Antibody variants against a Bacteroidota HMA domain-containing protein

Target sequence: MKTSKFKTNAKCGGCVARIGEKLDKMIPGQQWDIDLTTPERILTVTSDEPDDKIVAAVVDAGYKAEKL

Starting antibody Fv: VH: EVQLVQSGAEVKKPGESLKISCKGSGYTSNRYWIGWVRQMPGKGLEWMGYIAMSNLGTRYSEKFKVQVTISADKSISTAYLQWSSLKASDTAMYYCARMLAESGEVFAYDVWGQGTLVTVSS VL: DIVMTQTPLSLSVTPGQPASISCRSSQSVVDVAGYTYLHWYLQKPGQSPQLLIYEVSNRASGVPDRFSGSGSGTDFTLKISRVEAEDVGVYYCMQLLEVPHTFGQGTKVEIK

Backbone model:
Amino acid sequence: MKTSKFKTNAKCGGCVARIGEKLDKMIPGQQWDIDLTTPERILTVTSDEPDDKIVAAVVDAGYKAEKL
Amino acid sequence: EVQLVQSGAEVKKPGESLKISCKGSGYTSNRYWIGWVRQMPGKGLEWMGYIAMSNLGTRYSEKFKVQVTISADKSISTAYLQWSSLKASDTAMYYCARMLAESGEVFAYDVWGQGTLVTVSS
Amino acid sequence: DIVMTQTPLSLSVTPGQPASISCRSSQSVVDVAGYTYLHWYLQKPGQSPQLLIYEVSNRASGVPDRFSGSGSGTDFTLKISRVEAEDVGVYYCMQLLEVPHTFGQGTKVEIK
């Protein structure tokens, strides 16, 4: 397992919920979190999934993610 | 049944500290937010700030961010609103409300506490 | 801050007649994925606020179908097709797209 961080354009709890719908299908929900208290709105994921699959899930929810 | 139960009414003097509570029950996850809303006598609703229960991150309305502190104890599903030094202008009803950040749920303040009346008079 | 402006601030309605409340935001309340975080609340006398309509037009559980919401972008409307005595109270629109989350000033609805 590895921990990866991504900058996102999530603004609100609704954004987190929608991104979470996609992420929960591939990783357990307690292995990711989105911190809305910073300007970067950092998504943190601890999993065996490749970074590009995580980015794809965020994009599928209608948002953006950029690996840090 | 999801419920928010707030601490009881308070009568205080200017300069005193105060911490009021909002205890939730009926949740199955920690992906929810507790917002605090002020209603001055005869006035409308004002959003003060929220706390995200997943990571305890807080956001405030600029008007309130030096006036109050929002905190929580995840182990007892309780959020707090705290003043270090009350003013007479803090006299108001204070509501807590929750919103979920979970799939399939409504993203809105959908469950409200009963309110805590705070009276500050000299 | 997104300012929410309601009109009118007060309504006096004959029972059985329609009512309409307007809410205008100072900027768009639509997120990048196209969702609109505009909600309506009712505060009945002596009670906590209750969710009435979420995301512009969806009725919350238990809300009668005489309540409907519409609008887009910055202009939103709540309609009550036939006002009943139990509908008295103060109606608020609210946006949750950006912090601070903001309410309109409220519209007091009374029966005359």

The site on this HMA domain-containing protein includes a helix bearing Gly13 through Arg18, Glu21 and Asp24, a strand from Trp32 to Asp35, and loop residues such as Asn9, Lys11, Cys12, Leu36 and Tyr63. Binder residues carry H: for the heavy chain or L: for the light chain, and target residues have no prefix. Numbering is sequential along each chain and follows no antibody scheme.

All structures and outcomes here come from computation rather than measurement. Each mutant is made from, and compared with, the current lead, which at first is the starting Fv.

1. H:Ala101 in CDR-H3 rests against Gly13 and Val16, and L:Ala33 in CDR-L1 against Gly62 and Tyr63. Is H:A101H/L:A33L better, worse or a tie? Worse, by prediction. The mutant cannot be placed reliably on the target. One of the larger side chains may fit poorly, but their effects cannot be separated.

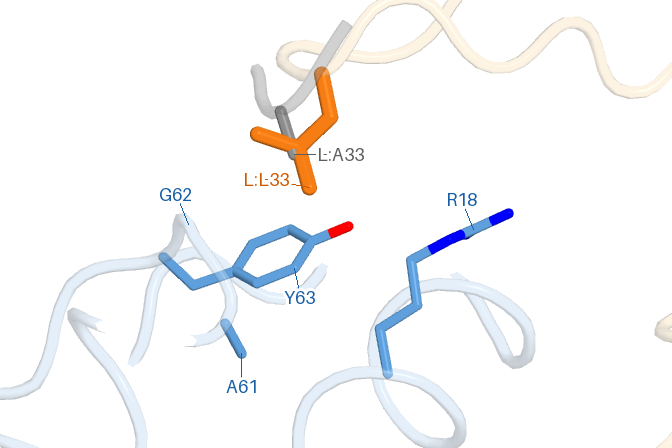
L:A33L beside Arg18, Ala61, Gly62 and Tyr63, with the old side chain gray, the new one orange and target residues blue. Dashes in these pictures mark polar contacts in a single prediction; a bond that most other predictions lack is treated as absent in the text.

2. L:Asp31 hydrogen-bonds to Tyr63, while L:Tyr35 lies against Arg18 and hydrogen-bonds to it. How would L:D31V/L:Y35E alter the interaction? It is predicted to weaken greatly. No dependable pose emerges. Valine cannot make the aspartate's hydrogen bond and glutamate lacks the tyrosine's ring, so CDR-L1 may lose two footholds at once.

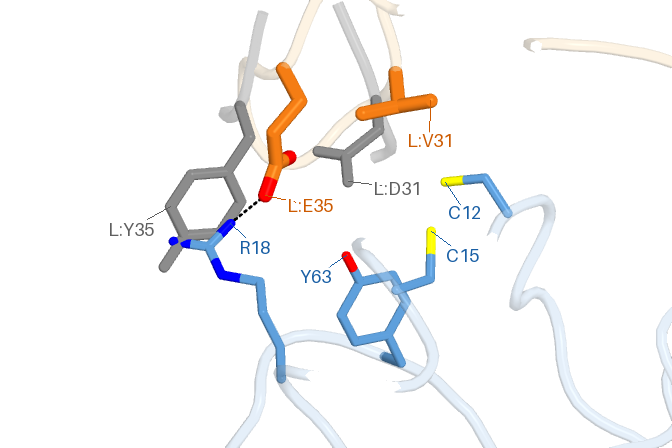
L:D31V/L:Y35E with Cys12, Cys15, Arg18 and Tyr63.

3. H:Trp33 in CDR-H1 covers Cys12, Gly13 and Leu36, and H:Gly104 grazes Glu21. What does H:W33K/H:G104D do to the favorability of binding? The computed favorability goes down. The new contacts are uncertain. Trading a broad ring for a charged chain on a largely nonpolar patch could be costly, as could bringing an acid near Glu21.

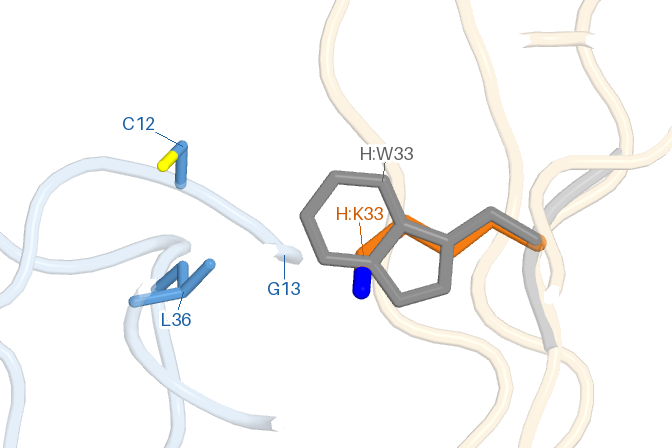
H:W33K laid onto the earlier design's pose, with Cys12, Gly13 and Leu36.

4. L:Glu98 in CDR-L3 forms a salt bridge with Lys11. Is it true that L:E98R would impair recognition? True, recognition is predicted to suffer. The mutant's placement is unresolved, but the likely cause is that reversing the charge turns attraction to Lys11 into repulsion.

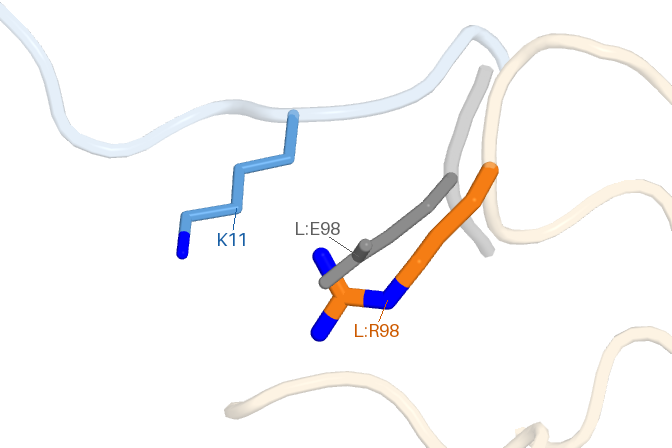
L:E98R next to Lys11.

5. H:Arg59 in CDR-H2 hydrogen-bonds to the Leu36 backbone and leans on Thr37, while L:Leu96 just brushes Cys12. Does H:R59Y/L:L96D make the binder stick better? No, predicted binding stays roughly where it was, and neither change is kept. H:Tyr59 only skims Thr37, L:Asp96 remains marginal, and H:Phe107 shifts from Cys12 and Gly13 to Ala17 and Arg18. The arginine's hydrogen bond seems dispensable, unless something else offsets its loss.

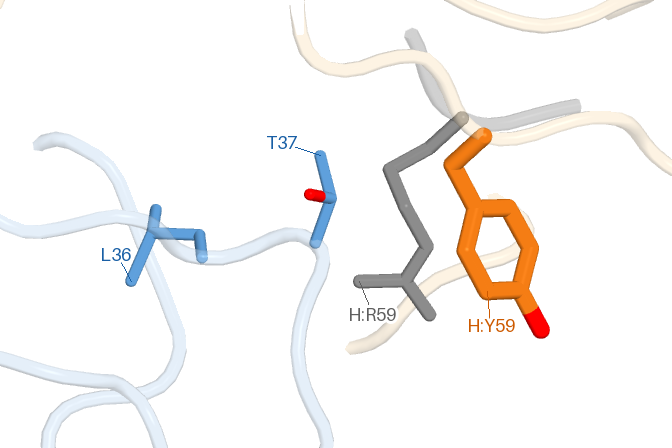
H:R59Y beside Leu36 and Thr37.

6. L:Tyr35 meets Arg18 through both packing and a hydrogen bond. Does L:Y35E alone count as better, worse or a tie? It is predicted to be worse. No trustworthy pose is available, but an opposite charge apparently cannot replace the ring here. The larger drop in mutant 2 suggests that L:D31V adds harm of its own.

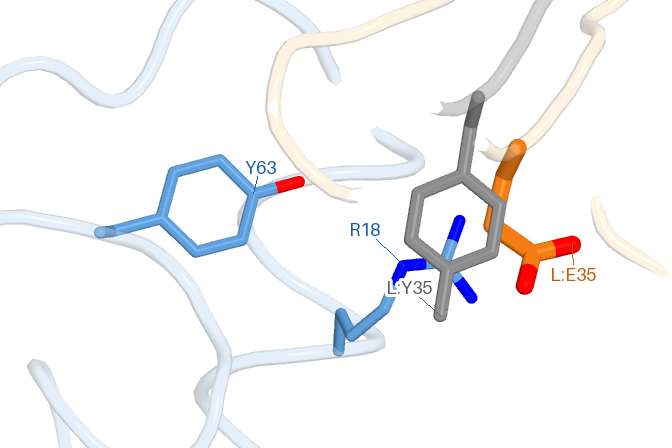
L:Y35E with Arg18 and Tyr63.

7. L:Val32 touches Tyr63, and L:Tyr37 contacts Cys12, Gly14 and Arg18, hydrogen-bonding to the last. How would L:V32P/L:Y37E affect the interaction? It is predicted to strengthen, and this mutant becomes the current lead. L:Pro32 reaches Asn9 and Lys11 as well as Tyr63. L:Glu37 stays against Cys12 and forms a salt bridge with Arg18, which now pairs with L:Asp31 too. H:Phe107 shifts as in mutant 5, and H:Ala101 loses Gly13. Broader proline packing and more acid around Arg18 are both plausible causes, and neither change can take sole credit.

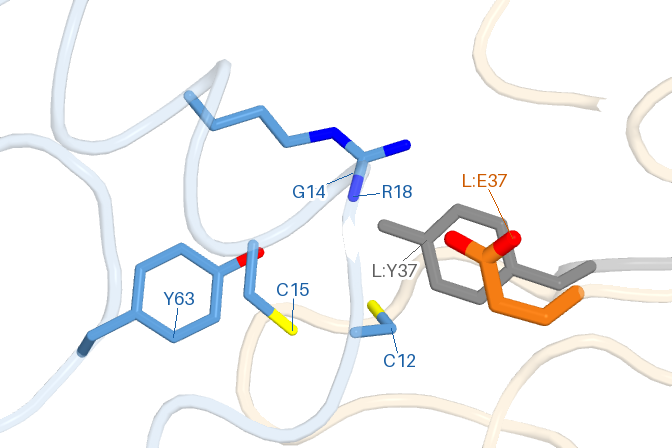
L:Y37E among Cys12, Gly14, Cys15, Arg18 and Tyr63.

8. H:Ala101 now contacts only Val16. How does the favorability of binding respond to H:A101L? It rises sharply in the prediction, and the change is carried forward. H:Leu101 spans Gly13 and Val16. Glycine leaves the helix surface open, and the longer nonpolar side chain probably fills space that alanine leaves empty.

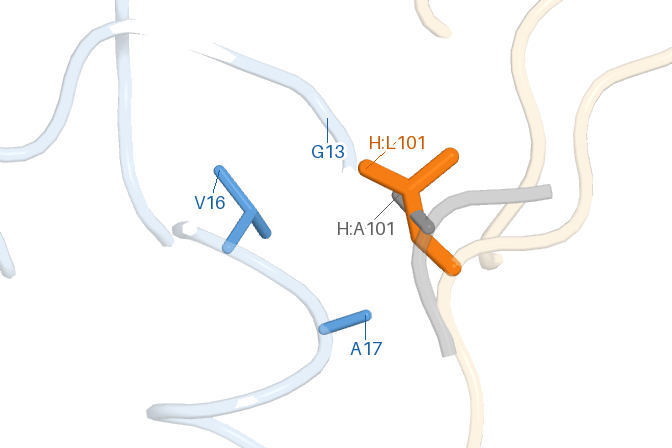
H:A101L with Gly13, Val16 and Ala17.

9. H:Trp33 lies on Gly13 and Leu36, and H:Leu101 on Gly13 and Val16. Is it fair to say that H:W33Y/H:L101A would impair recognition? Yes, modelled recognition is poorer. H:Tyr33 keeps Leu36 and H:Ala101 keeps Val16, but both let go of Gly13. Given mutant 8, losing the leucine could explain the whole decline, so the tyrosine need not be harmful.

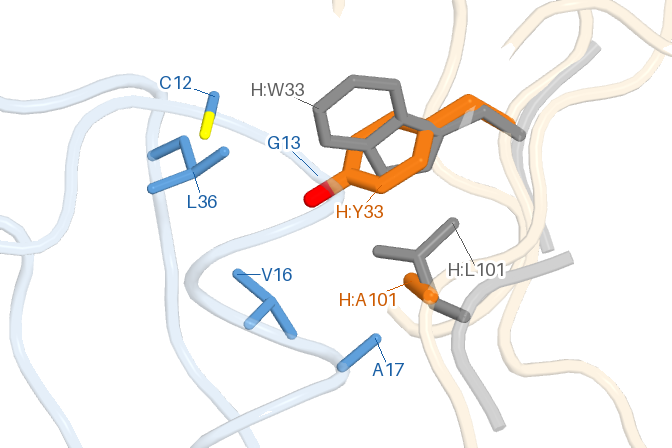
H:W33Y/H:L101A with Cys12, Gly13, Val16, Ala17 and Leu36.

10. H:Asn55 touches and hydrogen-bonds to Asp33, while H:Phe107 sits on Gly14, Ala17 and Arg18. Does H:N55S/H:F107Q give a tighter grip? No, expected binding is about the same, and the current lead stays. H:Ser55 makes no lasting contact, and H:Gln107 lies along Gly13, Gly14 and Ala17. Neither the asparagine nor the aromatic ring appears essential, though opposing effects could cancel.

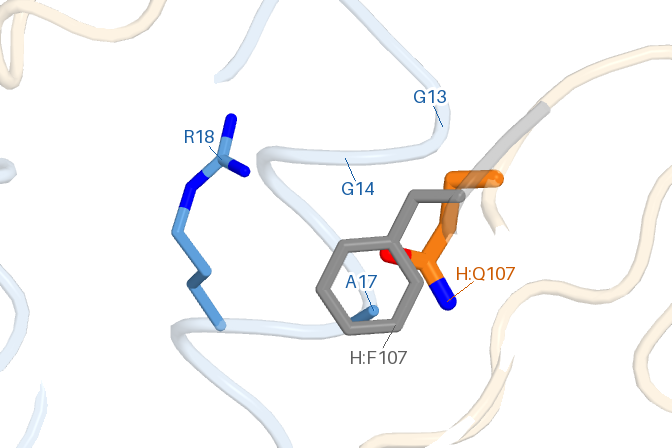
H:F107Q with Gly13, Gly14, Ala17 and Arg18.

11. H:Leu101 covers Gly13 and Val16. Would H:L101P rank as better, worse or a tie? The prediction is worse. H:Pro101 makes only glancing contact with Gly13 and Ala17. Its compact ring probably lacks leucine's reach, and it may also constrain CDR-H3 unhelpfully.

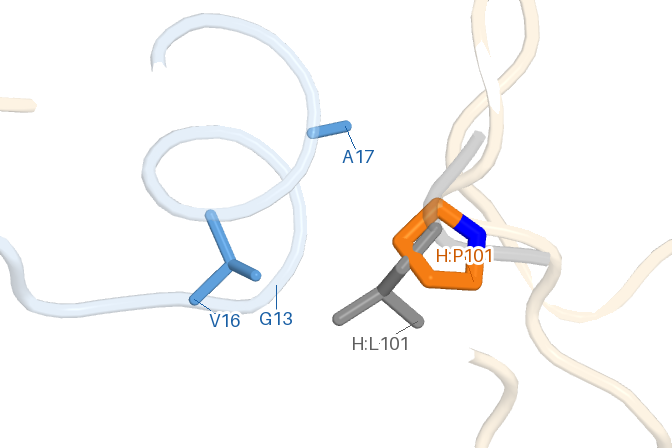
H:L101P beside Gly13, Val16 and Ala17.

12. L:Leu96 hardly meets Cys12, while L:Leu97 rests against Lys11. What would L:L96F/L:L97D do to the interaction? It is expected to weaken it. L:Phe96 still only brushes Cys12, yet L:Asp97 forms a salt bridge with Lys11. H:Trp33 and L:Asp31 gain contact with Cys12, and H:Asn55 bonds to the Ile34 backbone. These gains do not explain the decline. Crowding by the ring or the cost of stripping water from aspartate might.

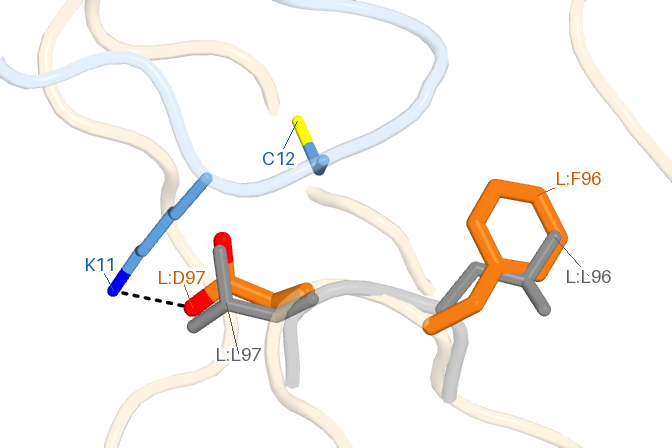
L:L96F/L:L97D near Lys11 and Cys12.

13. H:Phe107 contacts Gly14, Ala17 and Arg18. How is the favorability of binding affected by H:F107H? As computed, it is essentially unaffected, and the change is not kept. H:His107 holds Gly14 and Ala17 but loses Arg18, and H:Arg31 loses its bond to the Gly29 backbone. As with glutamine, this position seems to accept a more polar side chain.

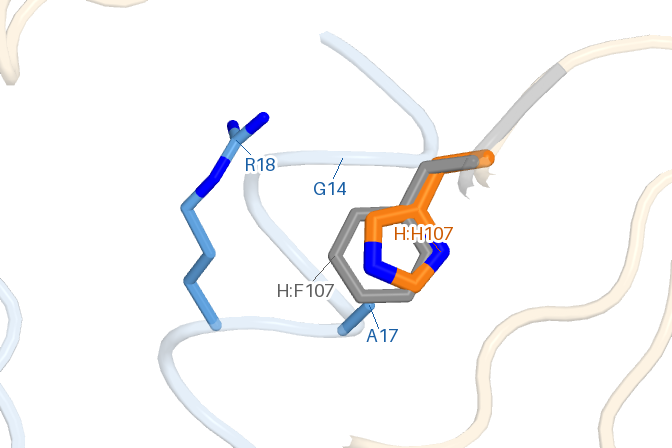
H:F107H with Gly14, Ala17 and Arg18.

14. H:Arg31 hydrogen-bonds to the backbones of Gly29 and Trp32 and leans on Trp32, while H:Leu101 covers Gly13 and Val16. Is it true that H:R31S/H:L101A would impair recognition? True, and the predicted loss is large. H:Ser31 has no stable contact, and H:Ala101 merely grazes Val16 and Trp32. H:Ser103 gains a hydrogen bond to Asp24, while H:Asn55 stops packing against Asp33. Losing the leucine probably accounts for much of the drop, and losing the arginine may add to it.

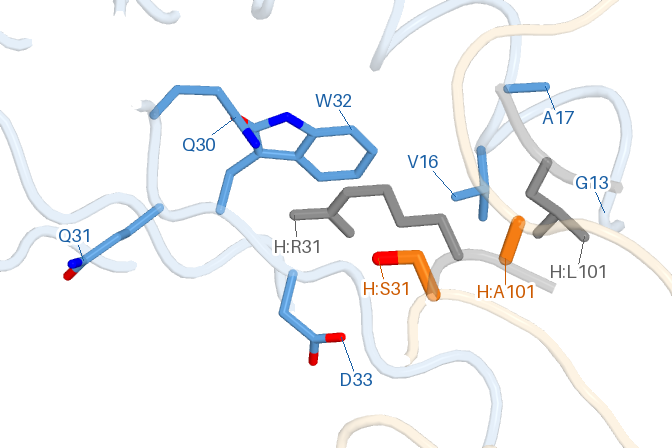
H:R31S/H:L101A with Gly13, Val16, Ala17 and Gln30 through Asp33.

15. H:Leu100 has no persistent target contact, and H:Phe107 lies on Gly14, Ala17 and Arg18. Does H:L100S/H:F107N make the binder stick better? Yes, predicted binding improves, and both changes are kept. H:Ser100 likewise makes no lasting contact, H:Asn107 touches only Gly14, and H:Asn55 loses its packing against Asp33. The contacts do not account for the gain. CDR-H3 may settle more comfortably, through either change or both.

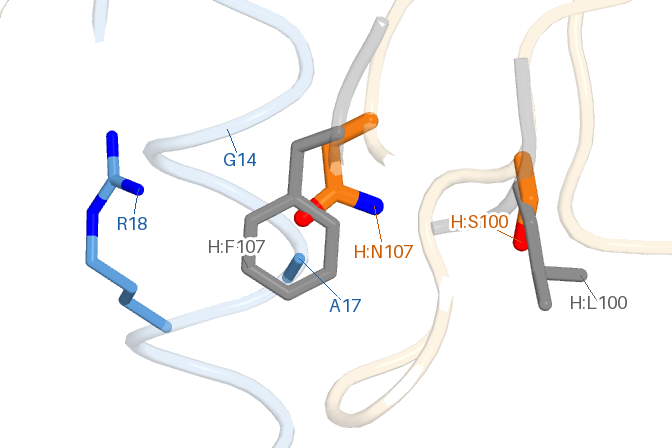
H:L100S/H:F107N with Gly14, Ala17 and Arg18.

The best design overall is mutant 15, which carries H:L100S/H:A101L/H:F107N and L:V32P/L:Y37E. It ranks far above the start in the predictions, and its interface is modelled with confidence.

Its sequence: VH: EVQLVQSGAEVKKPGESLKISCKGSGYTSNRYWIGWVRQMPGKGLEWMGYIAMSNLGTRYSEKFKVQVTISADKSISTAYLQWSSLKASDTAMYYCARMSLESGEVNAYDVWGQGTLVTVSS VL: DIVMTQTPLSLSVTPGQPASISCRSSQSVVDPAGYTELHWYLQKPGQSPQLLIYEVSNRASGVPDRFSGSGSGTDFTLKISRVEAEDVGVYYCMQLLEVPHTFGQGTKVEIK

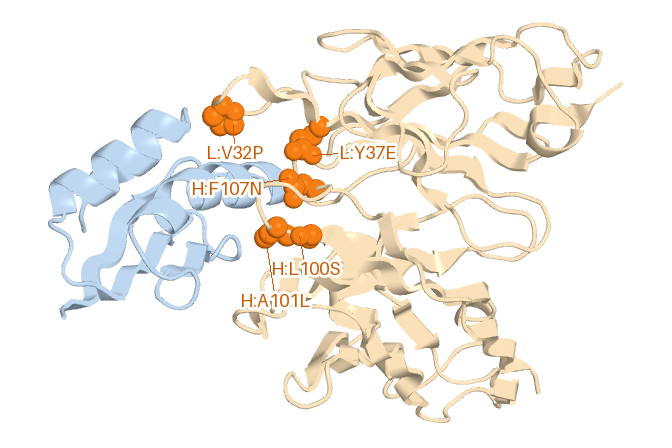
The final complex, with the target pale blue, the binder pale orange and side chains that differ from the start as orange spheres.

What does this target want from a binder? The predictions most clearly favor leucine at H:101, a nonpolar side chain long enough to cover Gly13 and Val16. Around Arg18 they favor the acids L:Asp31, L:Glu37 and L:Glu55 together with the ring of L:Tyr35. At Lys11 they favor an acid at L:98, alongside packing from L:Leu97 and L:Pro32, although L:Pro32 and L:Glu37 are supported only as a pair.

The modelled interface also uses H:Trp33 over Gly13 and Leu36, and H:Arg31 against the target backbone, though neither is changed alone. Positions H:55, H:59 and H:107 look more permissive, with asparagine at H:107 favored when paired with serine at H:100. The predictions argue against alanine or proline at H:101, a positive charge at L:98 and glutamate at L:35. They also caution against assuming that any acid placed near Lys11 or Arg18 will help.